# Interface variants of a minibinder against a bacterial zinc ribbon domain-containing protein

Target sequence: MVPAGSEPAVRAGRRTAPADDAEGPQPGWLARLAHVPPRVDAVRWWLRVALLAGFGLWGLWLISMDFRDGSIAQSFVHGPLLVFHEAGHVVFMLFGEWMTIAGGTLGQLLMPAILGGALLLKNRDPFGAAIGLWLLGVSLLDVAPYVYDALVPQLTLLGGHTGEDGPHDWIYLLGSMGLLKKAQGLGNLVHKLGALVVLVALAWGAWLLKRQHARIDDKVLFEE

Starting binder sequence: DDEERSDELLSRFLAFFFASGFVGGDYRRRAADGTAPFTPEAFLRRAALAGVALLAYFFREFLR

Predicted structure:
């Protein structure tokens, strides 16, 4: 068949994928994590710089808190994380008591993971995914004090009680695992992991913005 | 296009994130001074319902 108008585009596309008859090769994980659009809008870039700078300062401030005194539970970030925490209890209640209680922590970790995964894999936006990773790190920072608190419950929970005289997710979870006496060490570990994840997210986001800077449309126009 | 969809998804999440941060902070202040409009249990139930809806929304966006 020889419909003259459509063949050049089809042939050009096929020349770059010799062994592949699908929609093209799937990029490797490094390519996905490093993806940069061919052209970058200057205003969008600056907005993302401002976003990263704000989240960077905020994340460093959250890391600097003494997590053991419950300061982060009184912080602004606790609001949205509580929403996903409580949703996690509901979503996982069909899987038994242990999963219902673990579901709170799973819910608040799952939401940033879903956001980051969607931005990375569906939208091919690793910078957006870095923001999701930041949220995952902050979720871990929010979890750490409650893990720590399980051994000697002192944090006041939303109902006005401590884990000594009311429900406490991590007393139940660590007790069921025979790990209650290690609660403080595990809380420290969760805090360090959360801090590491936040810092990795910021470094990743900054690296991506540096790569994007070279492809801003204004630079292309000035090169002629 | 992918860039517009990406910005829309991130913007919607951030709008929720900051709105819920404000609402949660307001509730905590009111609970501390005894003027909260809901018991803590009722507030947590409302948070759970909102959270389930948002998880479903963002999970659906992941699958698209």
């Amino acid at each position: 068949m020889v419909p003259a108008g459509s063949e050049p585009a089809v042939r050009a596309g096929r020349r770059t994928a010799p062994a592949d008859d699908a929609e093209g090769p799937q990029p490797g994980w490094l390519a996905r994590l490093a993806h940069v659009p061919p052209r970058v809008d200057a205003v969008r870039w600056w907005l993302r710089v401002a976003l990263l700078a704000g989240f960077g300062l905020w994340g460093l401030w959250l890391i600097s808190m003494d997590f053991r005194d419950g300061s982060i539970a009184q912080s602004f970030v606790h609001g949205p994380l509580l929403v996903f925490h409580e949703a996690g209890h509901v979503v996982f209640m069909l899987f038994g008591e242990w999963m219902t209680i673990a579901g709170g922590t799973l819910g608040q970790l799952l939401m940033p993971a879903i956001l980051g995964g969607a931005l990375l894999l569906k939208n091919r936006d690793p910078f957006g995914a870095a923001i999701g990773l930041w949220l995952l790190g902050v979720s871990l920072l929010d979890v750490a004090p409650y893990v720590y608190d399980a051994l000697v419950p002192q944090l006041t929970l939303l109902g006005g009680h401590t884990g000594e005289d009311g429900p406490h997710d991590w007393i139940y979870l660590l007790g069921s695992m025979g790990l209650l006496k290690k609660a403080q060490g595990l809380g420290n570990l969760v805090h360090k992991l959360g801090a590491l994840v936040v810092l990795v997210a910021l470094a990743w986001g900054a690296w991506l913005l540096k790569r994007q800077h070279a492809r801003i449309d204004d630079k292309v126009l000035f090169e002629e | 296009d992918d860039e517009e969809r990406s910005d829309e998804l991130l913007s919607r999440f951030l709008a929720f994130f900051f709105a819920s941060g404000f609402v949660g902070g307001d509730y905590r202040r009111r609970a501390a001074d005894g003027t909260a409009p809901f018991t803590p249990e009722a507030f947590l139930r409302r948070a759970a319902l909102a959270g389930v809806a948002l998880l479903a929304y963002f999970f659906r966006e992941f699958l698209r």

The site is a largely helical, nonpolar surface that includes target F55, W58, P80, F84, M111 and L115, bordered by a polar patch of target R44, R48, N123 and D125. The 64-residue binder lays two helices across it.

All structures and binding outcomes here are computed predictions, not measurements. Each variant is built on the best design so far, called the parent, and mutated positions always belong to the binder.

## Variant 1

The mutations are D to Q at position 2, R to S at position 5 and F to W at position 17. Binder D2 and R5 graze target N123, while F17 sits against target W58, V77, P80 and L135.

The modelled interaction keeps roughly the strength of the parent, which is retained. Q2 meets target R124, S5 hydrogen bonds to target N123, and W17 adds target F76, suggesting room for a larger ring.

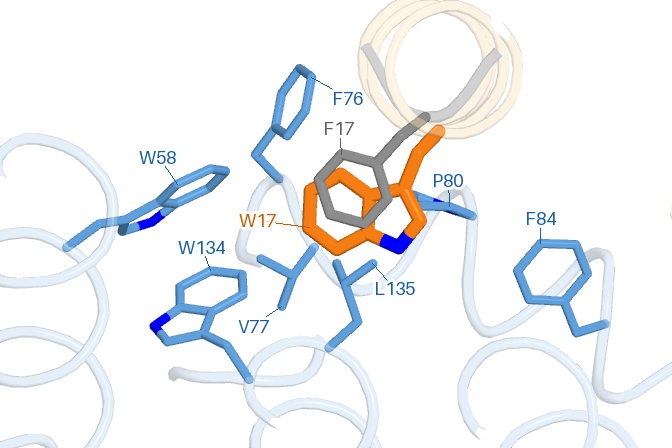
F to W at position 17 near target W58, F76 and P80, with the old side chain gray, the new one orange and target residues blue. Only one of the repeated predictions is pictured each time, with dashes for its possible hydrogen bonds; some don't hold up in repeat predictions, and the text doesn't count them.

## Variant 2

This variant combines L to K at position 9, F to S at position 17 and F to I at position 43. L9 contacts target L115 and L119, F17 the pocket at target W58, and F43 target L158.

The combination is predicted to reduce affinity and is dropped. All three replacements make little contact, so lost hydrophobic burial is a likely cause.

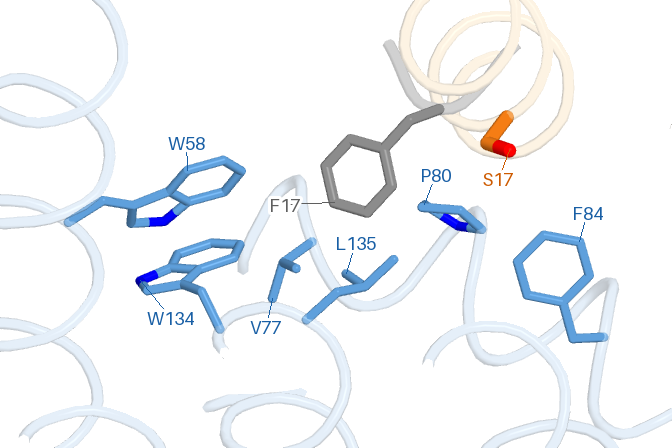
F to S at position 17, with target W58, P80 and L135.

## Variant 3

The mutations are F to E at position 38, L to M at position 54 and F to I at position 59. Loop residue F38 has no lasting target contact. On the second helix, L54 touches target F84 and F59 brushes target I114.

Together they boost predicted binding, and this variant becomes the parent. M54 keeps target F84, I59 settles against target I114, and E38 stays off the interface. Better nonpolar fit may contribute, but no mutation can be credited alone.

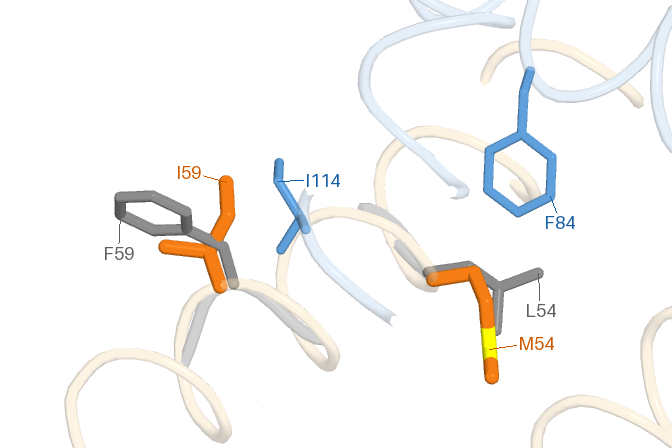
L to M at position 54 and F to I at position 59, with target F84 and I114.

## Variant 4

The mutations are S to N at position 6, Y to V at position 27 and A to Y at position 48. S6 hydrogen bonds to target D125, Y27 touches target L158, and A48 meets target E86.

When these are applied, modelled binding weakens greatly, and the parent stands. N6 hydrogen bonds to target N123 instead, V27 largely releases target L158, and Y48 remains against target E86. Altered polar geometry or crowding by tyrosine could be responsible.

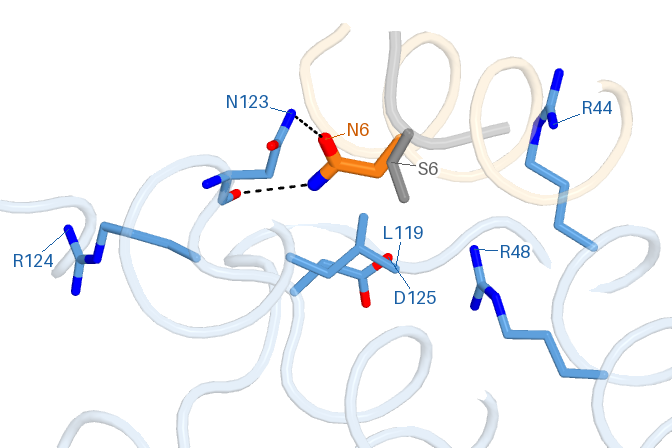
S to N at position 6, with target N123 and D125.

## Variant 5

The first helix receives D to Q at position 7, F to I at position 16 and F to M at position 18. D7 forms salt bridges with target R44 and R48. F16 contacts target V83 and F84, and F18 target W58 and F76.

Binding is expected to decrease, so the parent is kept. Q7 touches target R44 without a salt bridge, I16 disengages, and M18 keeps only target F76. Both charge pairing and aromatic packing probably suffer.

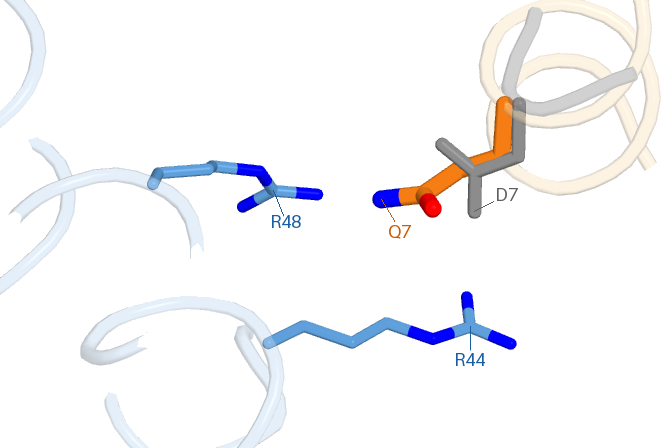
D to Q at position 7, with target R44 and R48.

## Variant 6

The mutation is S to Y at position 20, where serine rests on target P80.

With tyrosine, the binder is predicted to hold the target about as firmly, and the parent stays. Y20 also reaches target V83, but the extra contact brings no evident benefit.

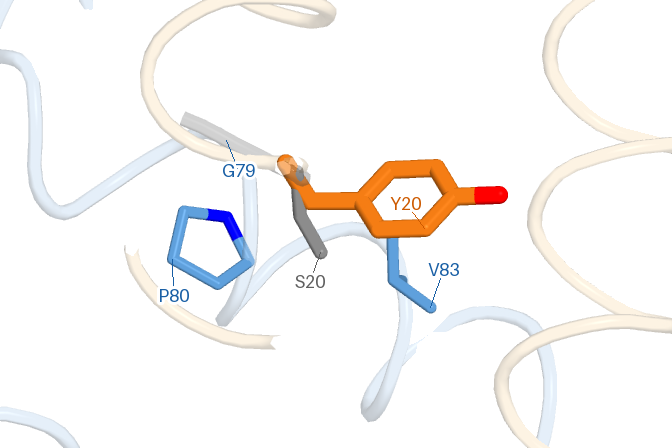
S to Y at position 20, with target G79, P80 and V83.

## Variant 7

The mutations are L to E at position 9, F to I at position 22 and M to D at position 54. L9 lies against target L115 and L119, F22 against target F76, and M54 against target F84.

The computed interaction loses strength against the parent, and the variant is dropped. E9 hydrogen bonds to target N123, I22 keeps target F76, and D54 loses contact. Carboxylates are costly to bury and probably suit these nonpolar surfaces poorly.

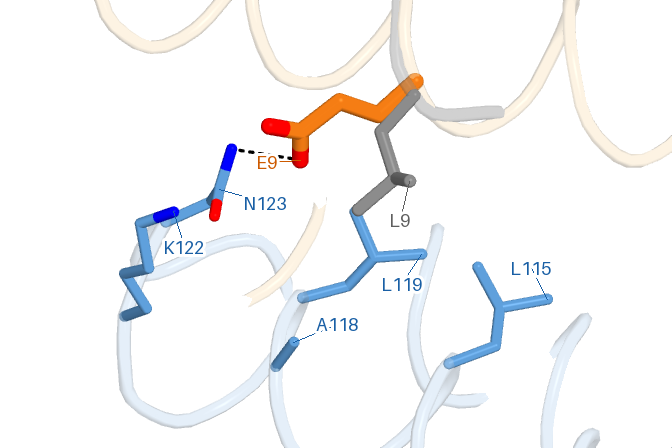
L to E at position 9, with target L115, L119 and N123.

## Variant 8

The mutation is D to S at position 7, where aspartate pairs with target R44 and R48.

Compared with the parent, serine is predicted to reduce affinity, so aspartate stays. S7 makes no lasting contact. Binder E3 gains a salt bridge to target R48, apparently too little to replace the charge pairing at position 7.

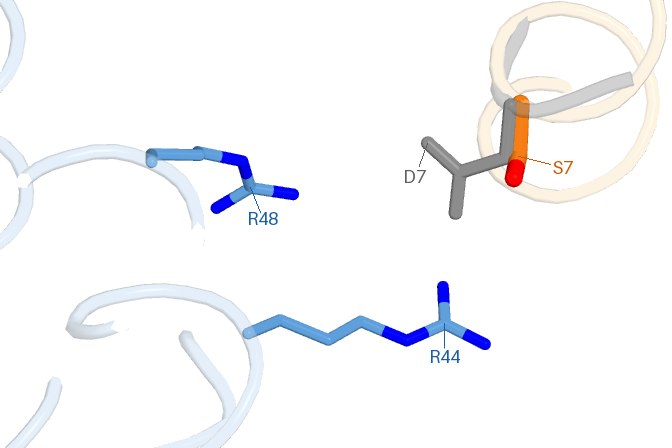
D to S at position 7, with target R44 and R48.

## Variant 9

The mutation is S to Y at position 6. Serine nestles against target N123 and D125, hydrogen bonding to the latter.

In this binder, tyrosine reduces predicted binding and is not kept. Y6 hydrogen bonds to target H35 and touches target P37 and D125. The hydrogen bond to D125 disappears, as does the salt bridge between binder E3 and target R44, suggesting that bulk disturbs this polar network.

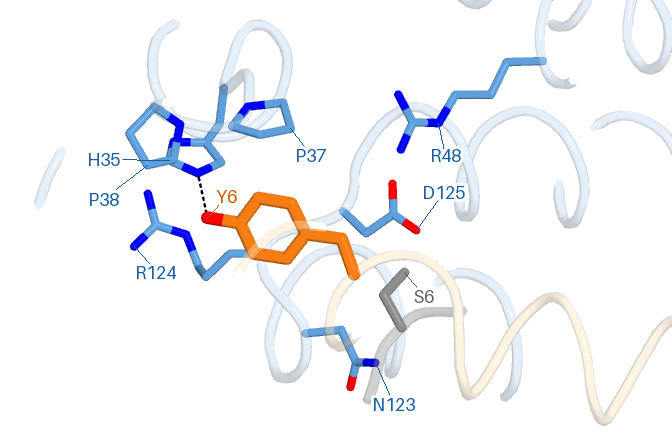
S to Y at position 6, with target H35, P37 and D125.

## Variant 10

The mutation is V to F at position 52, where the second helix meets target A87 and V90.

When it is applied, the modelled association weakens, and valine is retained. F52 contacts target V91 instead, and binder I59 leaves target I114. The ring may be too large to let the helix sit closely.

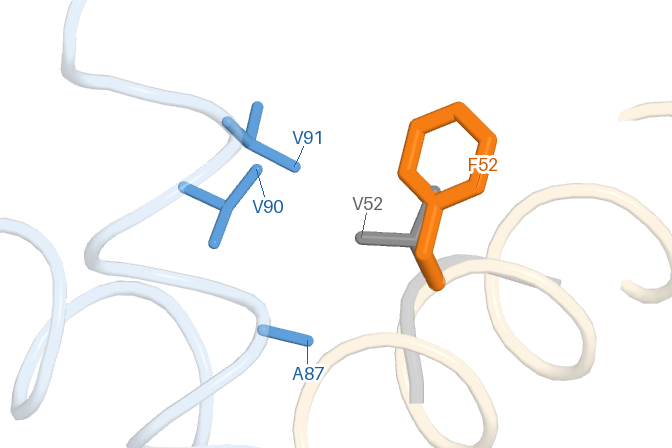
V to F at position 52, with target A87, V90 and V91.

## Variant 11

The mutations are S to Q at position 6, L to W at position 14 and F to I at position 18. S6 hydrogen bonds to target D125, L14 touches target F55, and F18 contacts target W58 and F76.

Binding is expected to fall relative to the parent, which stays. Q6 loses the hydrogen bond, and I18 only skims target F76. These losses plausibly outweigh the added contact of W14 with target I131.

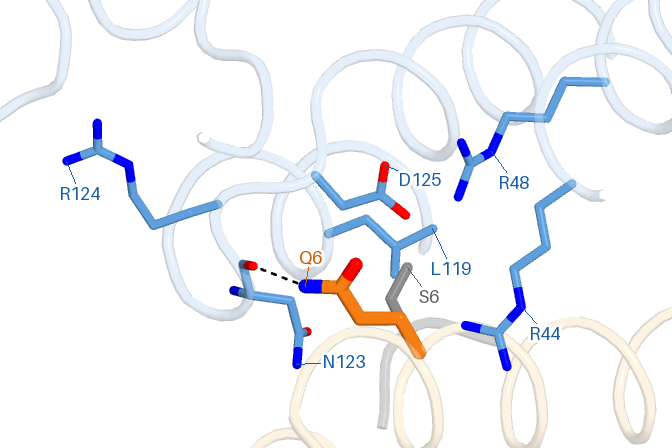
S to Q at position 6, with target N123 and D125.

## Variant 12

The mutations are F to L at position 16, G to Q at position 21 and L to F at position 44. F16 contacts target V83 and F84, G21 grazes target F76, G79 and P80, and L44 meets target L82, E86 and L158.

The binder is predicted to hold the target less firmly, and the parent stands. Q21 hydrogen bonds to the backbone of target G79, but L16 disengages and F44 trades target L82 and L158 for V90. The lost packing may dominate.

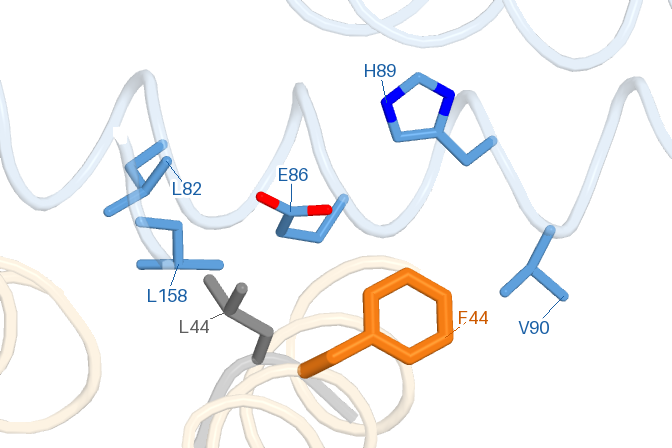
L to F at position 44, with target L82, E86, V90 and L158.

## Variant 13

The mutation is F to L at position 58, where the second helix lies against target M111 and L115.

The modelled interaction gains strength, and this variant becomes the parent. L58 keeps the same partners, while binder F13 gains target F84 and M111, and binder F18 gains target F55. The smaller side chain may let the first helix seat better.

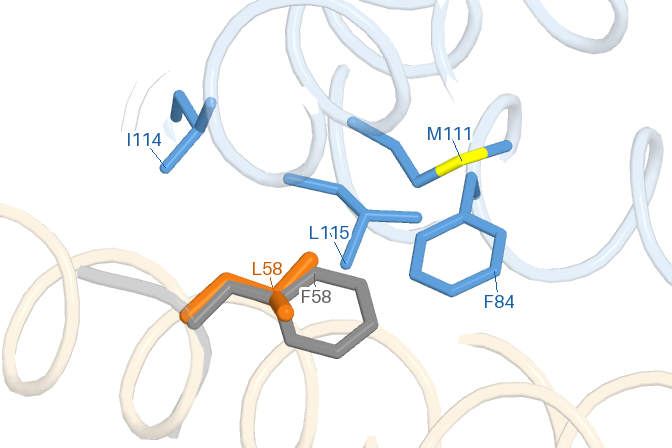
F to L at position 58, with target F84, M111 and L115.

## Variant 14

The mutation is L to M at position 44, where leucine touches target L82, E86 and L158.

Methionine is predicted to roughly preserve affinity, and the parent is retained. M44 keeps target E86 and L158, suggesting that a flexible nonpolar chain of similar size suffices.

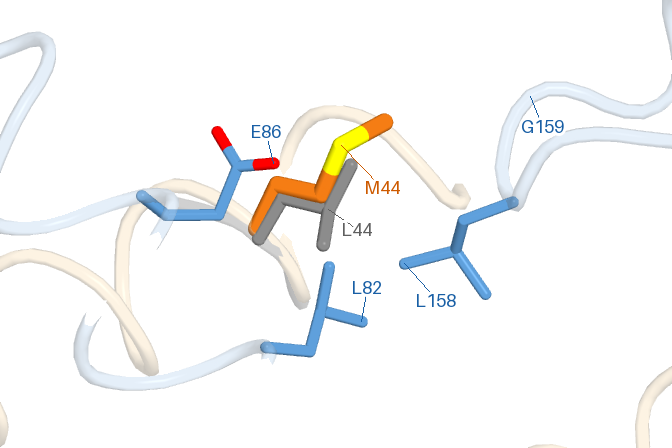
L to M at position 44, with target L82, E86 and L158.

## Variant 15

The mutation is F to M at position 43, where the ring leans on target L158.

It does not appreciably alter predicted binding and is not carried forward. M43 only brushes target L158, so this contact probably contributes little.

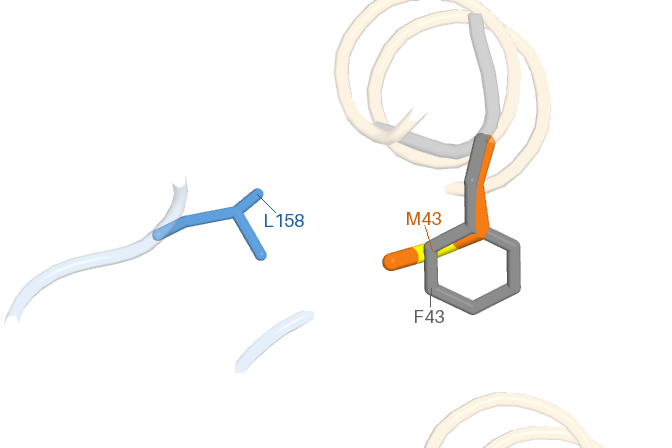
F to M at position 43, with target L158.

## Variant 16

The mutations are S to N at position 6, F to Y at position 16 and S to D at position 20. S6 hydrogen bonds to target D125, F16 contacts target V83 and F84, and S20 touches target P80.

When these are applied, computed binding weakens sharply, and the parent stays. N6 switches its hydrogen bonding to target N123, Y16 loses contact, and D20 places a charge against target P80. Each could plausibly contribute.

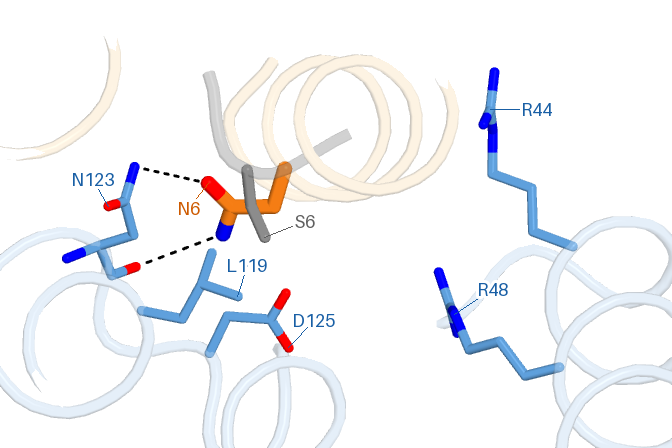
S to N at position 6, with target R44, N123 and D125.

## Variant 17

The mutations are F to L at position 17, F to V at position 18 and G to D at position 51. Both rings contact the patch around target W58, while G51 lightly touches target V83, F84 and A87.

Binding is expected to fall far below that of the parent, which is kept. L17 and V18 both lose target W58, and D51 presses on target F84 and A87. Lost aromatic packing and a buried charge are likely causes.

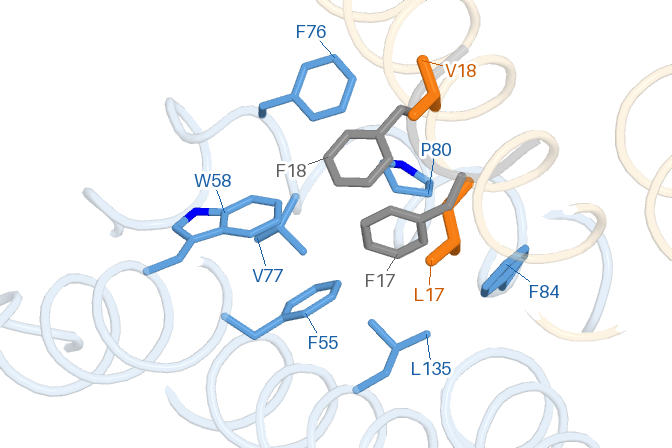
F to L at position 17 and F to V at position 18, with target F55, W58 and F76.

## Variant 18

The mutation is F to L at position 62, where the ring covers target I114, G117 and A118.

With leucine, the binder is predicted to hold the target about as firmly, and the parent stays. L62 keeps the same partners, suggesting that aromaticity is unnecessary here.

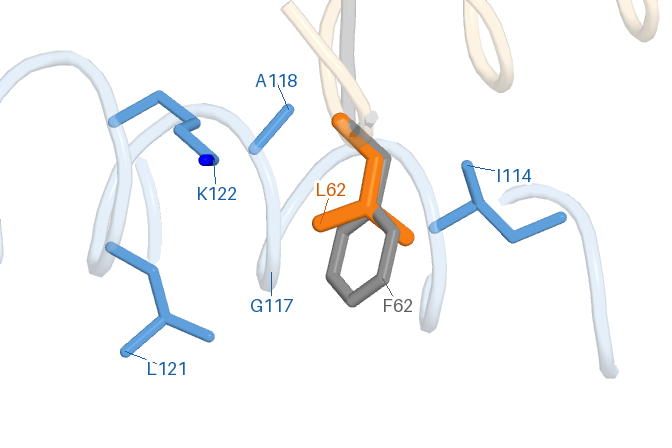
F to L at position 62, with target I114, G117 and A118.

## Final design and target preferences

The best design is variant 13, whose predicted binding is far better than that of the start, with a confidently modelled interface. It carries F to E at position 38, L to M at position 54, F to L at position 58 and F to I at position 59.

Final binder sequence: DDEERSDELLSRFLAFFFASGFVGGDYRRRAADGTAPETPEAFLRRAALAGVAMLAYLIREFLR

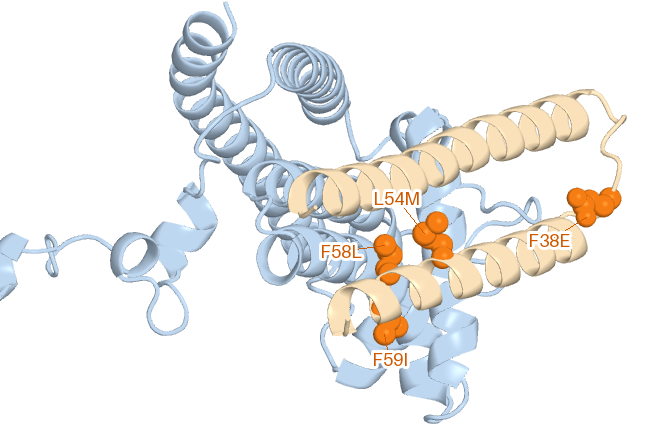
The final complex, with the target pale blue, the binder pale orange and side chains that differ from the start as orange spheres.

At the polar patch, the predictions favor a small hydrogen bond donor, binder S6, beside target D125, and an acidic D7 facing target R44 and R48. Single mutations support both. Further along the first helix, they favor nonpolar L9 and aromatic rings at positions 16, 17 and 18, although this evidence comes from combined mutations. Binder F13 is central but untested.

On the second helix, the predictions favor compact V52 and moderately sized hydrophobic residues: L58 and, tested only alongside E38, M54 and I59. Positions 20, 43, 44 and 62 tolerate the single replacements tried. The predictions argue against bulk at positions 6 and 52, removal of the charge at position 7, and charged side chains facing the target's nonpolar surface.